User: How does this nanobody sit on its target, an RlmN N-terminal domain-containing protein from a marine sediment metagenome?

Target: MIIQKEDIKNFTLNELQEEVKNLGVEKYRATQLFDLLYKKGIEDFREMLSLPASFRGLLQENYYINKIELANLSA

Starting binder: DVQLVESGGGLVQPGGSLRLSCAASGDVSGILQAGWYRQAPGKQRELVATIFSGGSTNYADSVKGRFTISRDNAKNTVYLQMNSLRPEDTAVYYCNARVRISGGTREDYWGQGTLVTVSS

Co-folded model of the target and the binder:
Amino acid sequence: MIIQKEDIKNFTLNELQEEVKNLGVEKYRATQLFDLLYKKGIEDFREMLSLPASFRGLLQENYYINKIELANLSA
Amino acid sequence: DVQLVESGGGLVQPGGSLRLSCAASGDVSGILQAGWYRQAPGKQRELVATIFSGGSTNYADSVKGRFTISRDNAKNTVYLQMNSLRPEDTAVYYCNARVRISGGTREDYWGQGTLVTVSS
Repeated sequence: MIIQKEDIKNFTLNELQEEVKNLGVEKYRATQLFDLLYKKGIEDFREMLSLPASFRGLLQENYYINKIELANLSA
Repeated sequence: DVQLVESGGGLVQPGGSLRLSCAASGDVSGILQAGWYRQAPGKQRELVATIFSGGSTNYADSVKGRFTISRDNAKNTVYLQMNSLRPEDTAVYYCNARVRISGGTREDYWGQGTLVTVSS
């Protein structure tokens, strides 16, 4: 069964808390991840060094971070 | 729509093994998560195992070390290998797939279930 990566930014904080529980990770790690994404603006899981390496690995394997792409100005 | 069909259930003695299969068909391109749930008579449906896009897995504490979730992408199938079965594992086992549909809503699809009976 092919399972697609999901954009980590699709989750509210509450949804992210449930998602990390489904990954087998403590609920408070969702708040840490949320702050790194939105308060610190980190766009690469590998740069989230305050998170355990095991959790960064899970994130890297199963999700991606959607980045704002510059639109073509010629439009 | 996604259709899920479970198979592999049956009657087994305690300590025995079974392998459940869940074949997916239809619009399978949008699946974001798959897993196994079970429901014993008079109880609520409970999570047994989950598998994620990169192959990460999680298990209920009651089945850790005895059950293994896996997948075969070529067959659009998810498996549950159940070893060291106990009478308390007796339940109807359901396959689940979660899909993010247009508008951002997550939708769950379920199979009909397959009965596992563990009886001494």

Expert: All structures and binding changes here are computed, not measured. Numbering runs sequentially along each chain.

In the binder's CDR2, F52 rests against target N22, L23 and N62, while S53, G54 and S56 hydrogen-bond to N62. In CDR1, I31 pairs backbones with target Q4, and Q33 hydrogen-bonds to target E19. The framework holds target M1, and CDR3's R106 forms a salt bridge with target E6.

User: Call the best design so far the parent. Which way does binding move with binder edits I31->L + S56->L + N58->Q?

Expert: Downward, by prediction. In the parent, I31 touches target M1, S56 hydrogen-bonds to target E61 and N62, and N58 bonds to target N22's backbone. Leucine lacks serine's hydroxyl, which may matter, but the variant has no reliable pose and no edit is isolated.

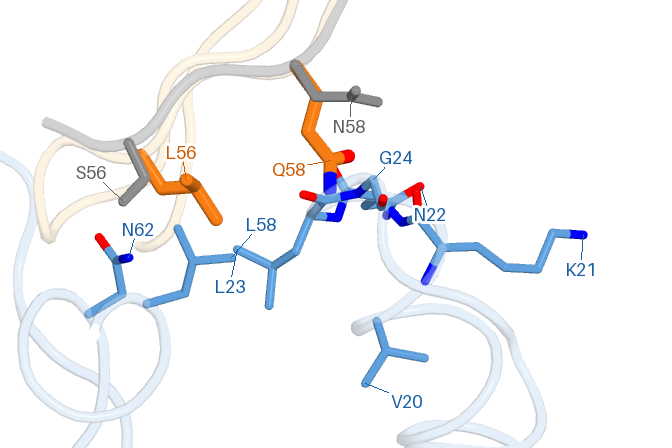
S56->L and N58->Q laid onto the parent's pose, with old side chains gray, new ones orange, and target residues including N22, L23 and N62 blue. These views use one predicted model apiece and draw its polar contacts as dashes; a bond that most other predictions lack is treated as absent in the text.

User: Would N58->Y mature affinity?

Expert: No, predicted affinity stays about flat. Asparagine bonds to target N22's backbone and lies against N22 and L23, whereas tyrosine only grazes N22. That hydrogen bond seems dispensable.

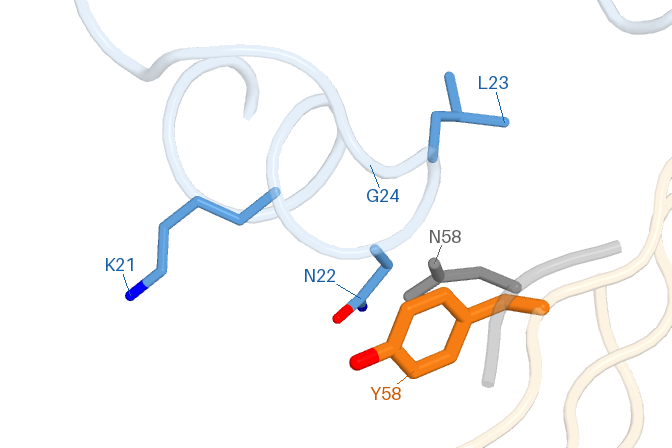
N58->Y beside target K21 through G24.

User: Thinking about R100->Q. Worth it?

Expert: Not for binding; little change is expected. This CDR3 arginine merely brushes target E6 and N10, and glutamine brushes Q4, so little seems at stake. Binder N58 also stops packing against target N22.

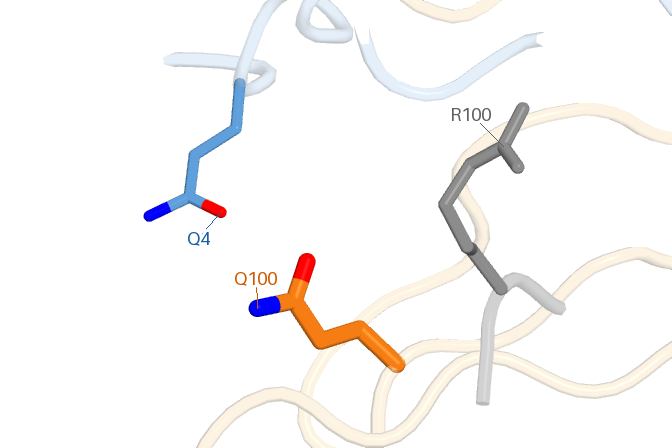
R100->Q near target Q4, with the old binder laid onto the new pose.

User: Which direction for S29->E + I31->T + A34->L?

Expert: Downward: modelled binding deteriorates. In CDR1, S29 skims target Q4, A34 skims M1 and I3, and I31 rests on M1. Threonine offers less hydrophobic surface and leucine could crowd the site, but without a dependable pose or separate edits, the cause stays open.

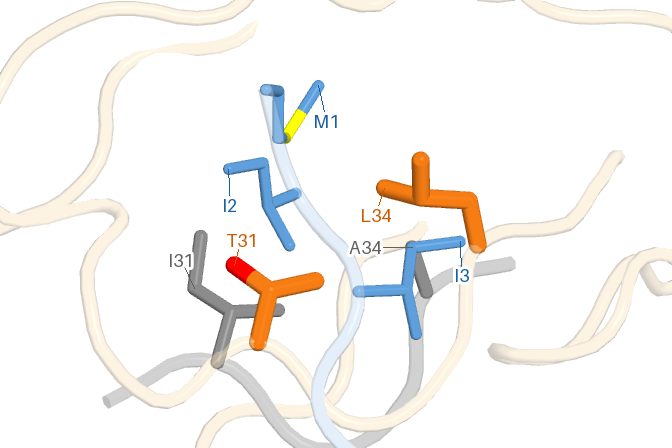
I31->T and A34->L beside target M1, I2 and I3.

User: Is R106->H affinity-maturing?

Expert: No, computed affinity holds level. The salt bridge to target E6 becomes a hydrogen bond, and the ring meets target F11, perhaps compensating. Binder N58 loses its packing against target N22.

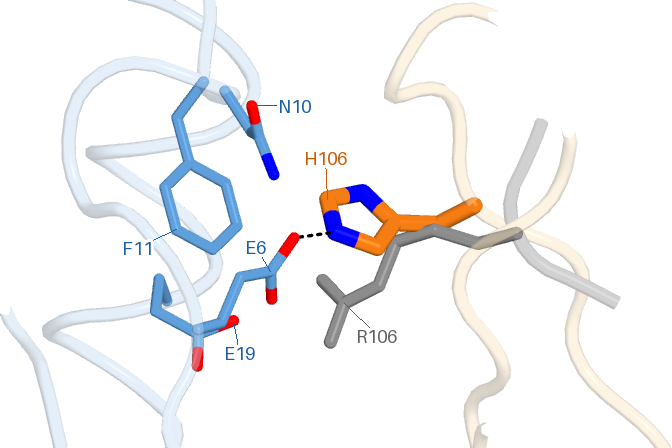
R106->H among target E6, N10, F11 and E19.

User: Is N58->Q worth making alone?

Expert: Probably not; binding is predicted to fall. An extra methylene might misplace the amide beside target N22 and L23, though no trustworthy pose shows this. Losing the hydrogen bond is an insufficient explanation, since tyrosine loses it harmlessly.

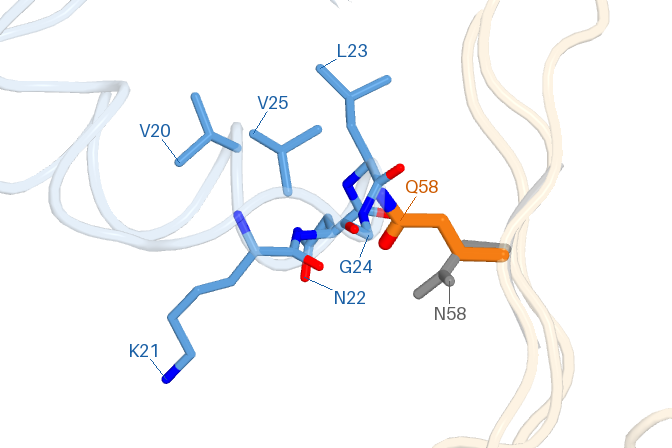
N58->Q laid onto the parent's pose near target N22, L23 and G24.

User: Where does F52->T send binding?

Expert: Downward in the prediction. Phenylalanine spans target N22, L23 and N62, a surface that small, polar threonine probably cannot cover. The variant cannot be placed with confidence.

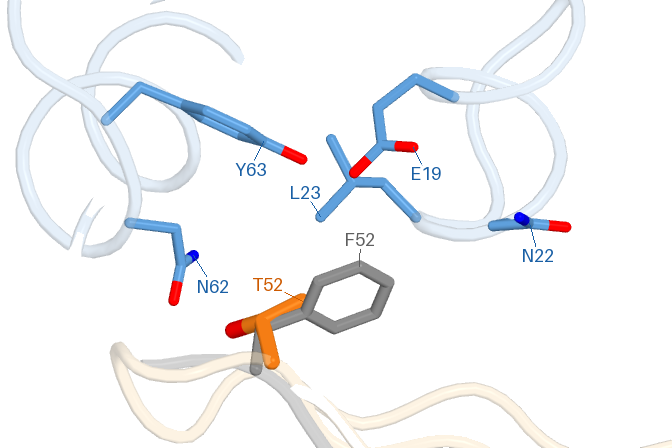
F52->T laid onto the parent's pose near target N22, L23 and N62.

User: Would R106->W count as maturation?

Expert: No, expected affinity is roughly unchanged. Tryptophan gives up the salt bridge to target E6 and lies against F11 and E15, suggesting that packing can substitute for charge here.

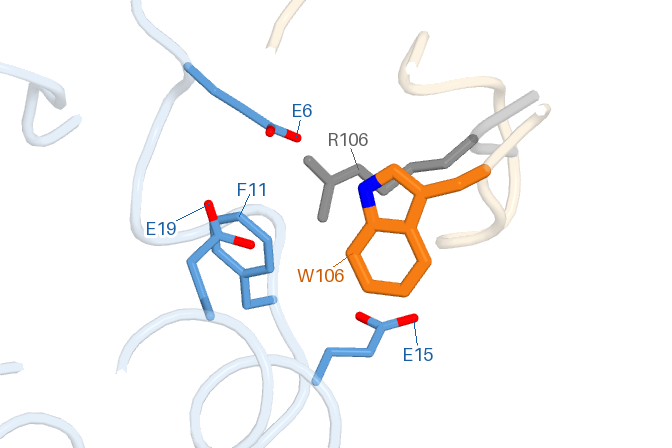
R106->W among target E6, F11, E15 and E19.

User: How about N58->H? Worth it?

Expert: Probably, yes. A gain in binding is predicted. Histidine drops the backbone hydrogen bond but keeps contact with target N22 and L23 and reaches G24. Its compact ring may fit this helix end better than tyrosine or flexible glutamine. Binder R100 also gains a salt bridge to target E15. This variant becomes the parent.

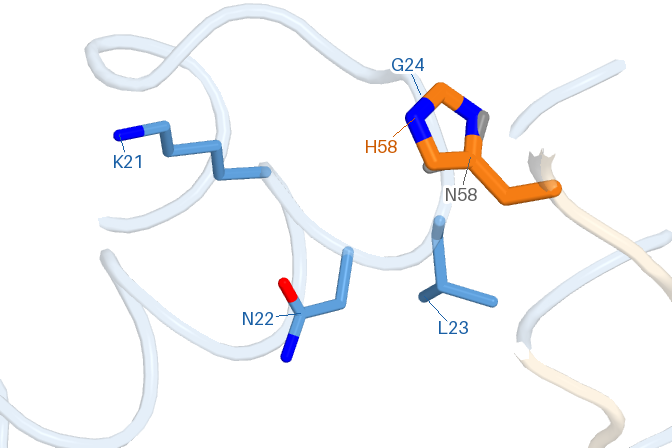
N58->H beside target K21 through G24.

User: Which direction for L32->V + I51->L + T105->D?

Expert: Upward: predicted binding improves. In this parent, L32 touches target Q4 and E6; valine keeps only E6. L51 settles against target I3, which isoleucine hardly reaches. Position 105, previously without a stable contact, now puts a negative charge near target E15, and binder R100 loses its bridge to E15. Better hydrophobic packing may outweigh the repulsion, but no single edit can be credited. All three carry forward.

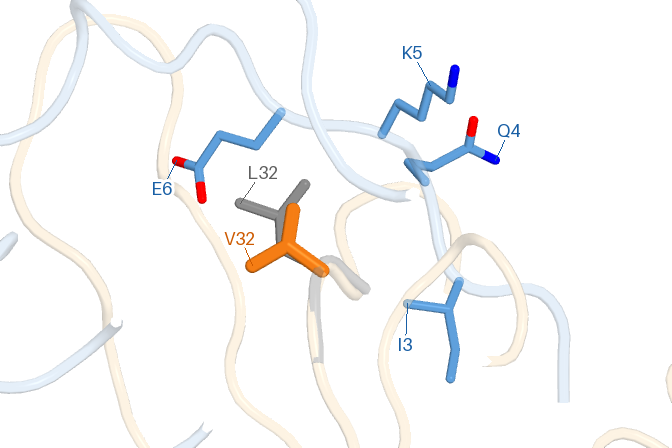
L32->V beside target I3 through E6.

User: Does V32->P mature affinity?

Expert: No, it sharply erodes predicted affinity. Valine rests against target E6, while the proline variant has no reliable pose. Proline restricts the backbone and might disturb the neighbouring bond between binder I31 and target Q4.

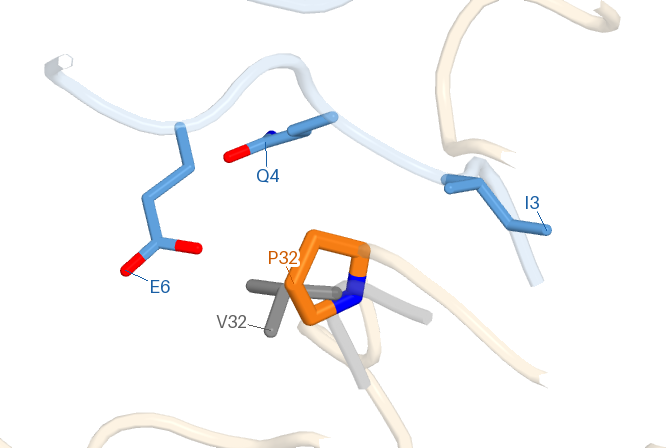
V32->P near target I3, Q4 and E6.

User: Is F52->S worthwhile?

Expert: Probably not; binding is predicted to fall steeply, with no dependable pose. Like threonine, serine lacks the broad ring that covers target N22, L23 and N62, which suggests that ring anchors CDR2.

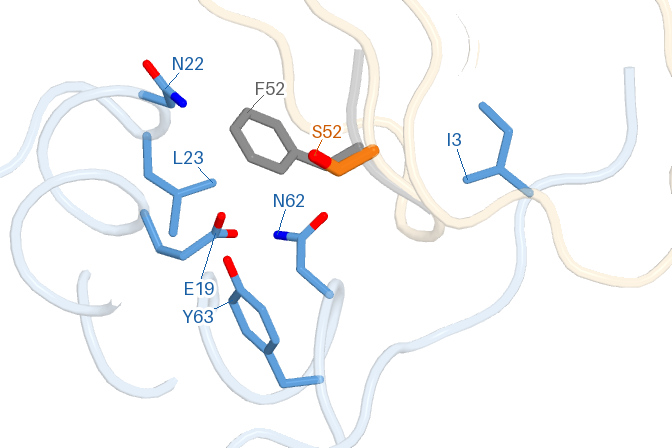
F52->S near target N22, L23, N62 and Y63.

User: Which way does R100->E move binding?

Expert: Downward, as modelled. In this parent, R100 lies against target E6 and N10 and forms a salt bridge with E6. Glutamate instead hydrogen-bonds to target N10 and D7's backbone. Binder R106 shifts its bridge from target E19 to E15 and bonds to N10's backbone. The new bonds apparently cannot offset reversing a charge beside an acidic surface.

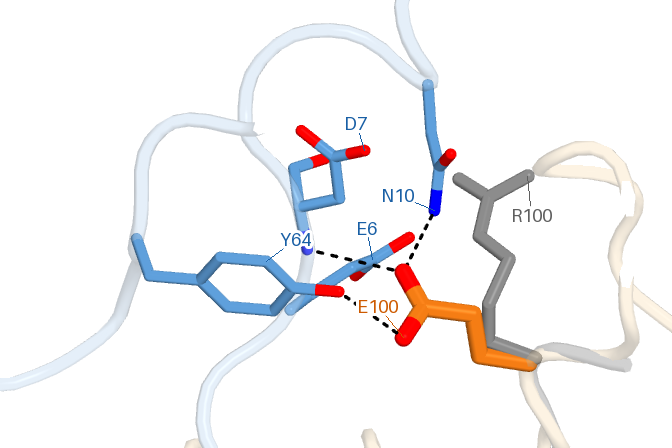
R100->E near target E6, D7 and N10, with the old binder laid onto the new pose.

User: Would R106->F be a maturing edit?

Expert: No, computed affinity drops greatly. Here arginine bridges target E6 and E19 and touches F11. Phenylalanine finds no lasting contact in exchange, and binder H58 loses its packing against target L23.

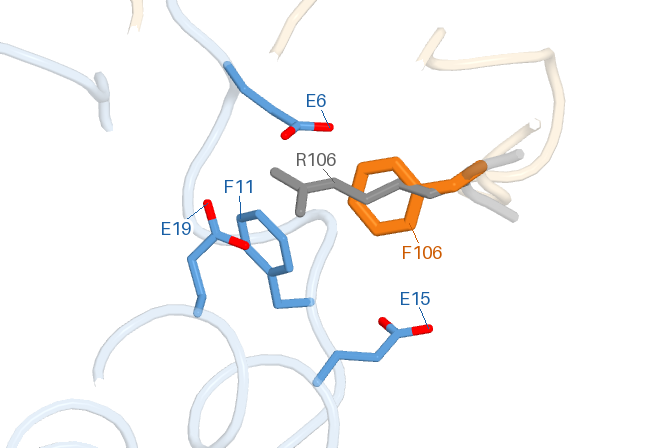
R106->F among target E6, F11, E15 and E19.

User: Thinking about R106->L. Worth it?

Expert: Probably, yes. A large gain in binding is predicted. Leucine surrenders both salt bridges but nestles against target F11 and E15. Binder Q33 gains a hydrogen bond to target N22, and binder T50 touches N22 and bonds to its backbone, while binder S53 loses contact with target Q4.

Leucine's shape may let the whole interface seat better. Hydrophobicity alone cannot explain it, given the phenylalanine result and tryptophan's neutrality on the starting design. This variant becomes the parent.

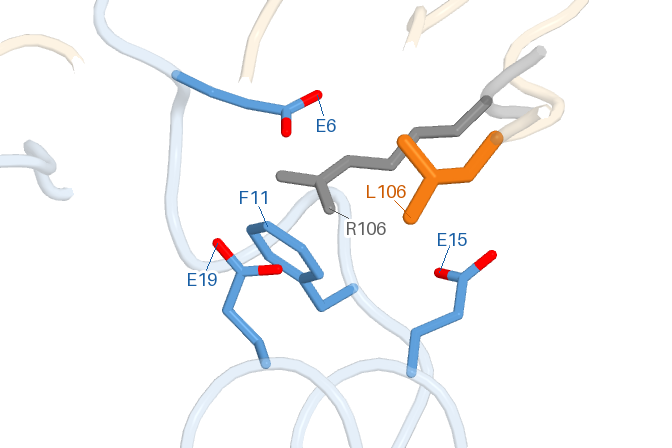
R106->L among target E6, F11, E15 and E19.

User: What direction for R98->P?

Expert: Strongly downward in predicted binding. R98 lies along target E18 and forms salt bridges with E18 and E19, whereas proline holds no steady contact. Binder T50 also loses target N22, and binder L106 loses target E15, so proline may reshape CDR3 as well as removing a charge.

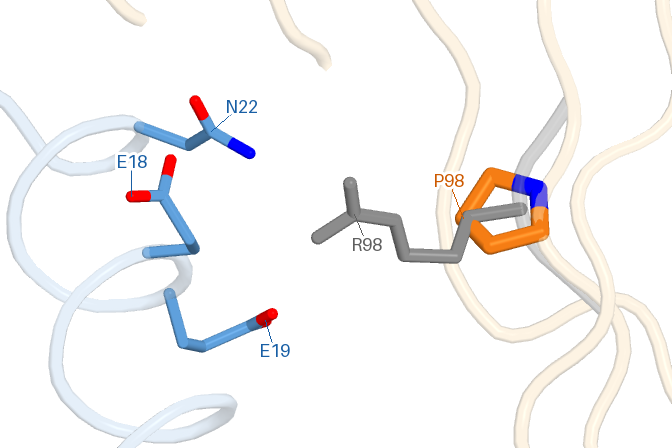
R98->P near target E18, E19 and N22.

User: Which design comes out best, and what does this target want?

Expert: The best carries L32->V + I51->L + N58->H + T105->D + R106->L. It is predicted to bind far better than the start, with a confidently modelled interface.

Final binder: DVQLVESGGGLVQPGGSLRLSCAASGDVSGIVQAGWYRQAPGKQRELVATLFSGGSTHYADSVKGRFTISRDNAKNTVYLQMNSLRPEDTAVYYCNARVRISGGDLEDYWGQGTLVTVSS

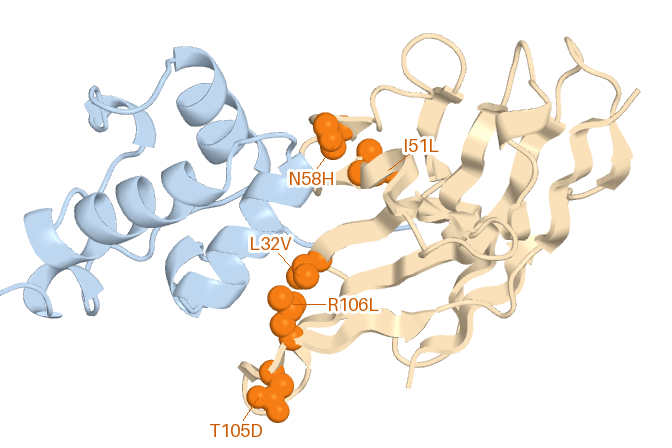
The final complex, with the target pale blue, the binder pale orange, and side chains that differ from the start as orange spheres.

The predictions favor close packing around target N22 and L23, with a large aromatic side chain at binder position 52 and histidine at 58, flanked by hydrogen bonds from Q33 and T50. Small binder residues S53, G54 and S56 bond to target N62, while I31, L51 and the framework hold the target's N-terminus, though these contributions are not isolated.

In CDR3, they favor arginine at 98 and 100, facing target E6, E15, E18 and E19, and leucine at 106 against target F11 and E15. They argue against small polar residues at binder position 52, glutamine at 58, glutamate at 100, phenylalanine at 106, and proline at 32 or 98.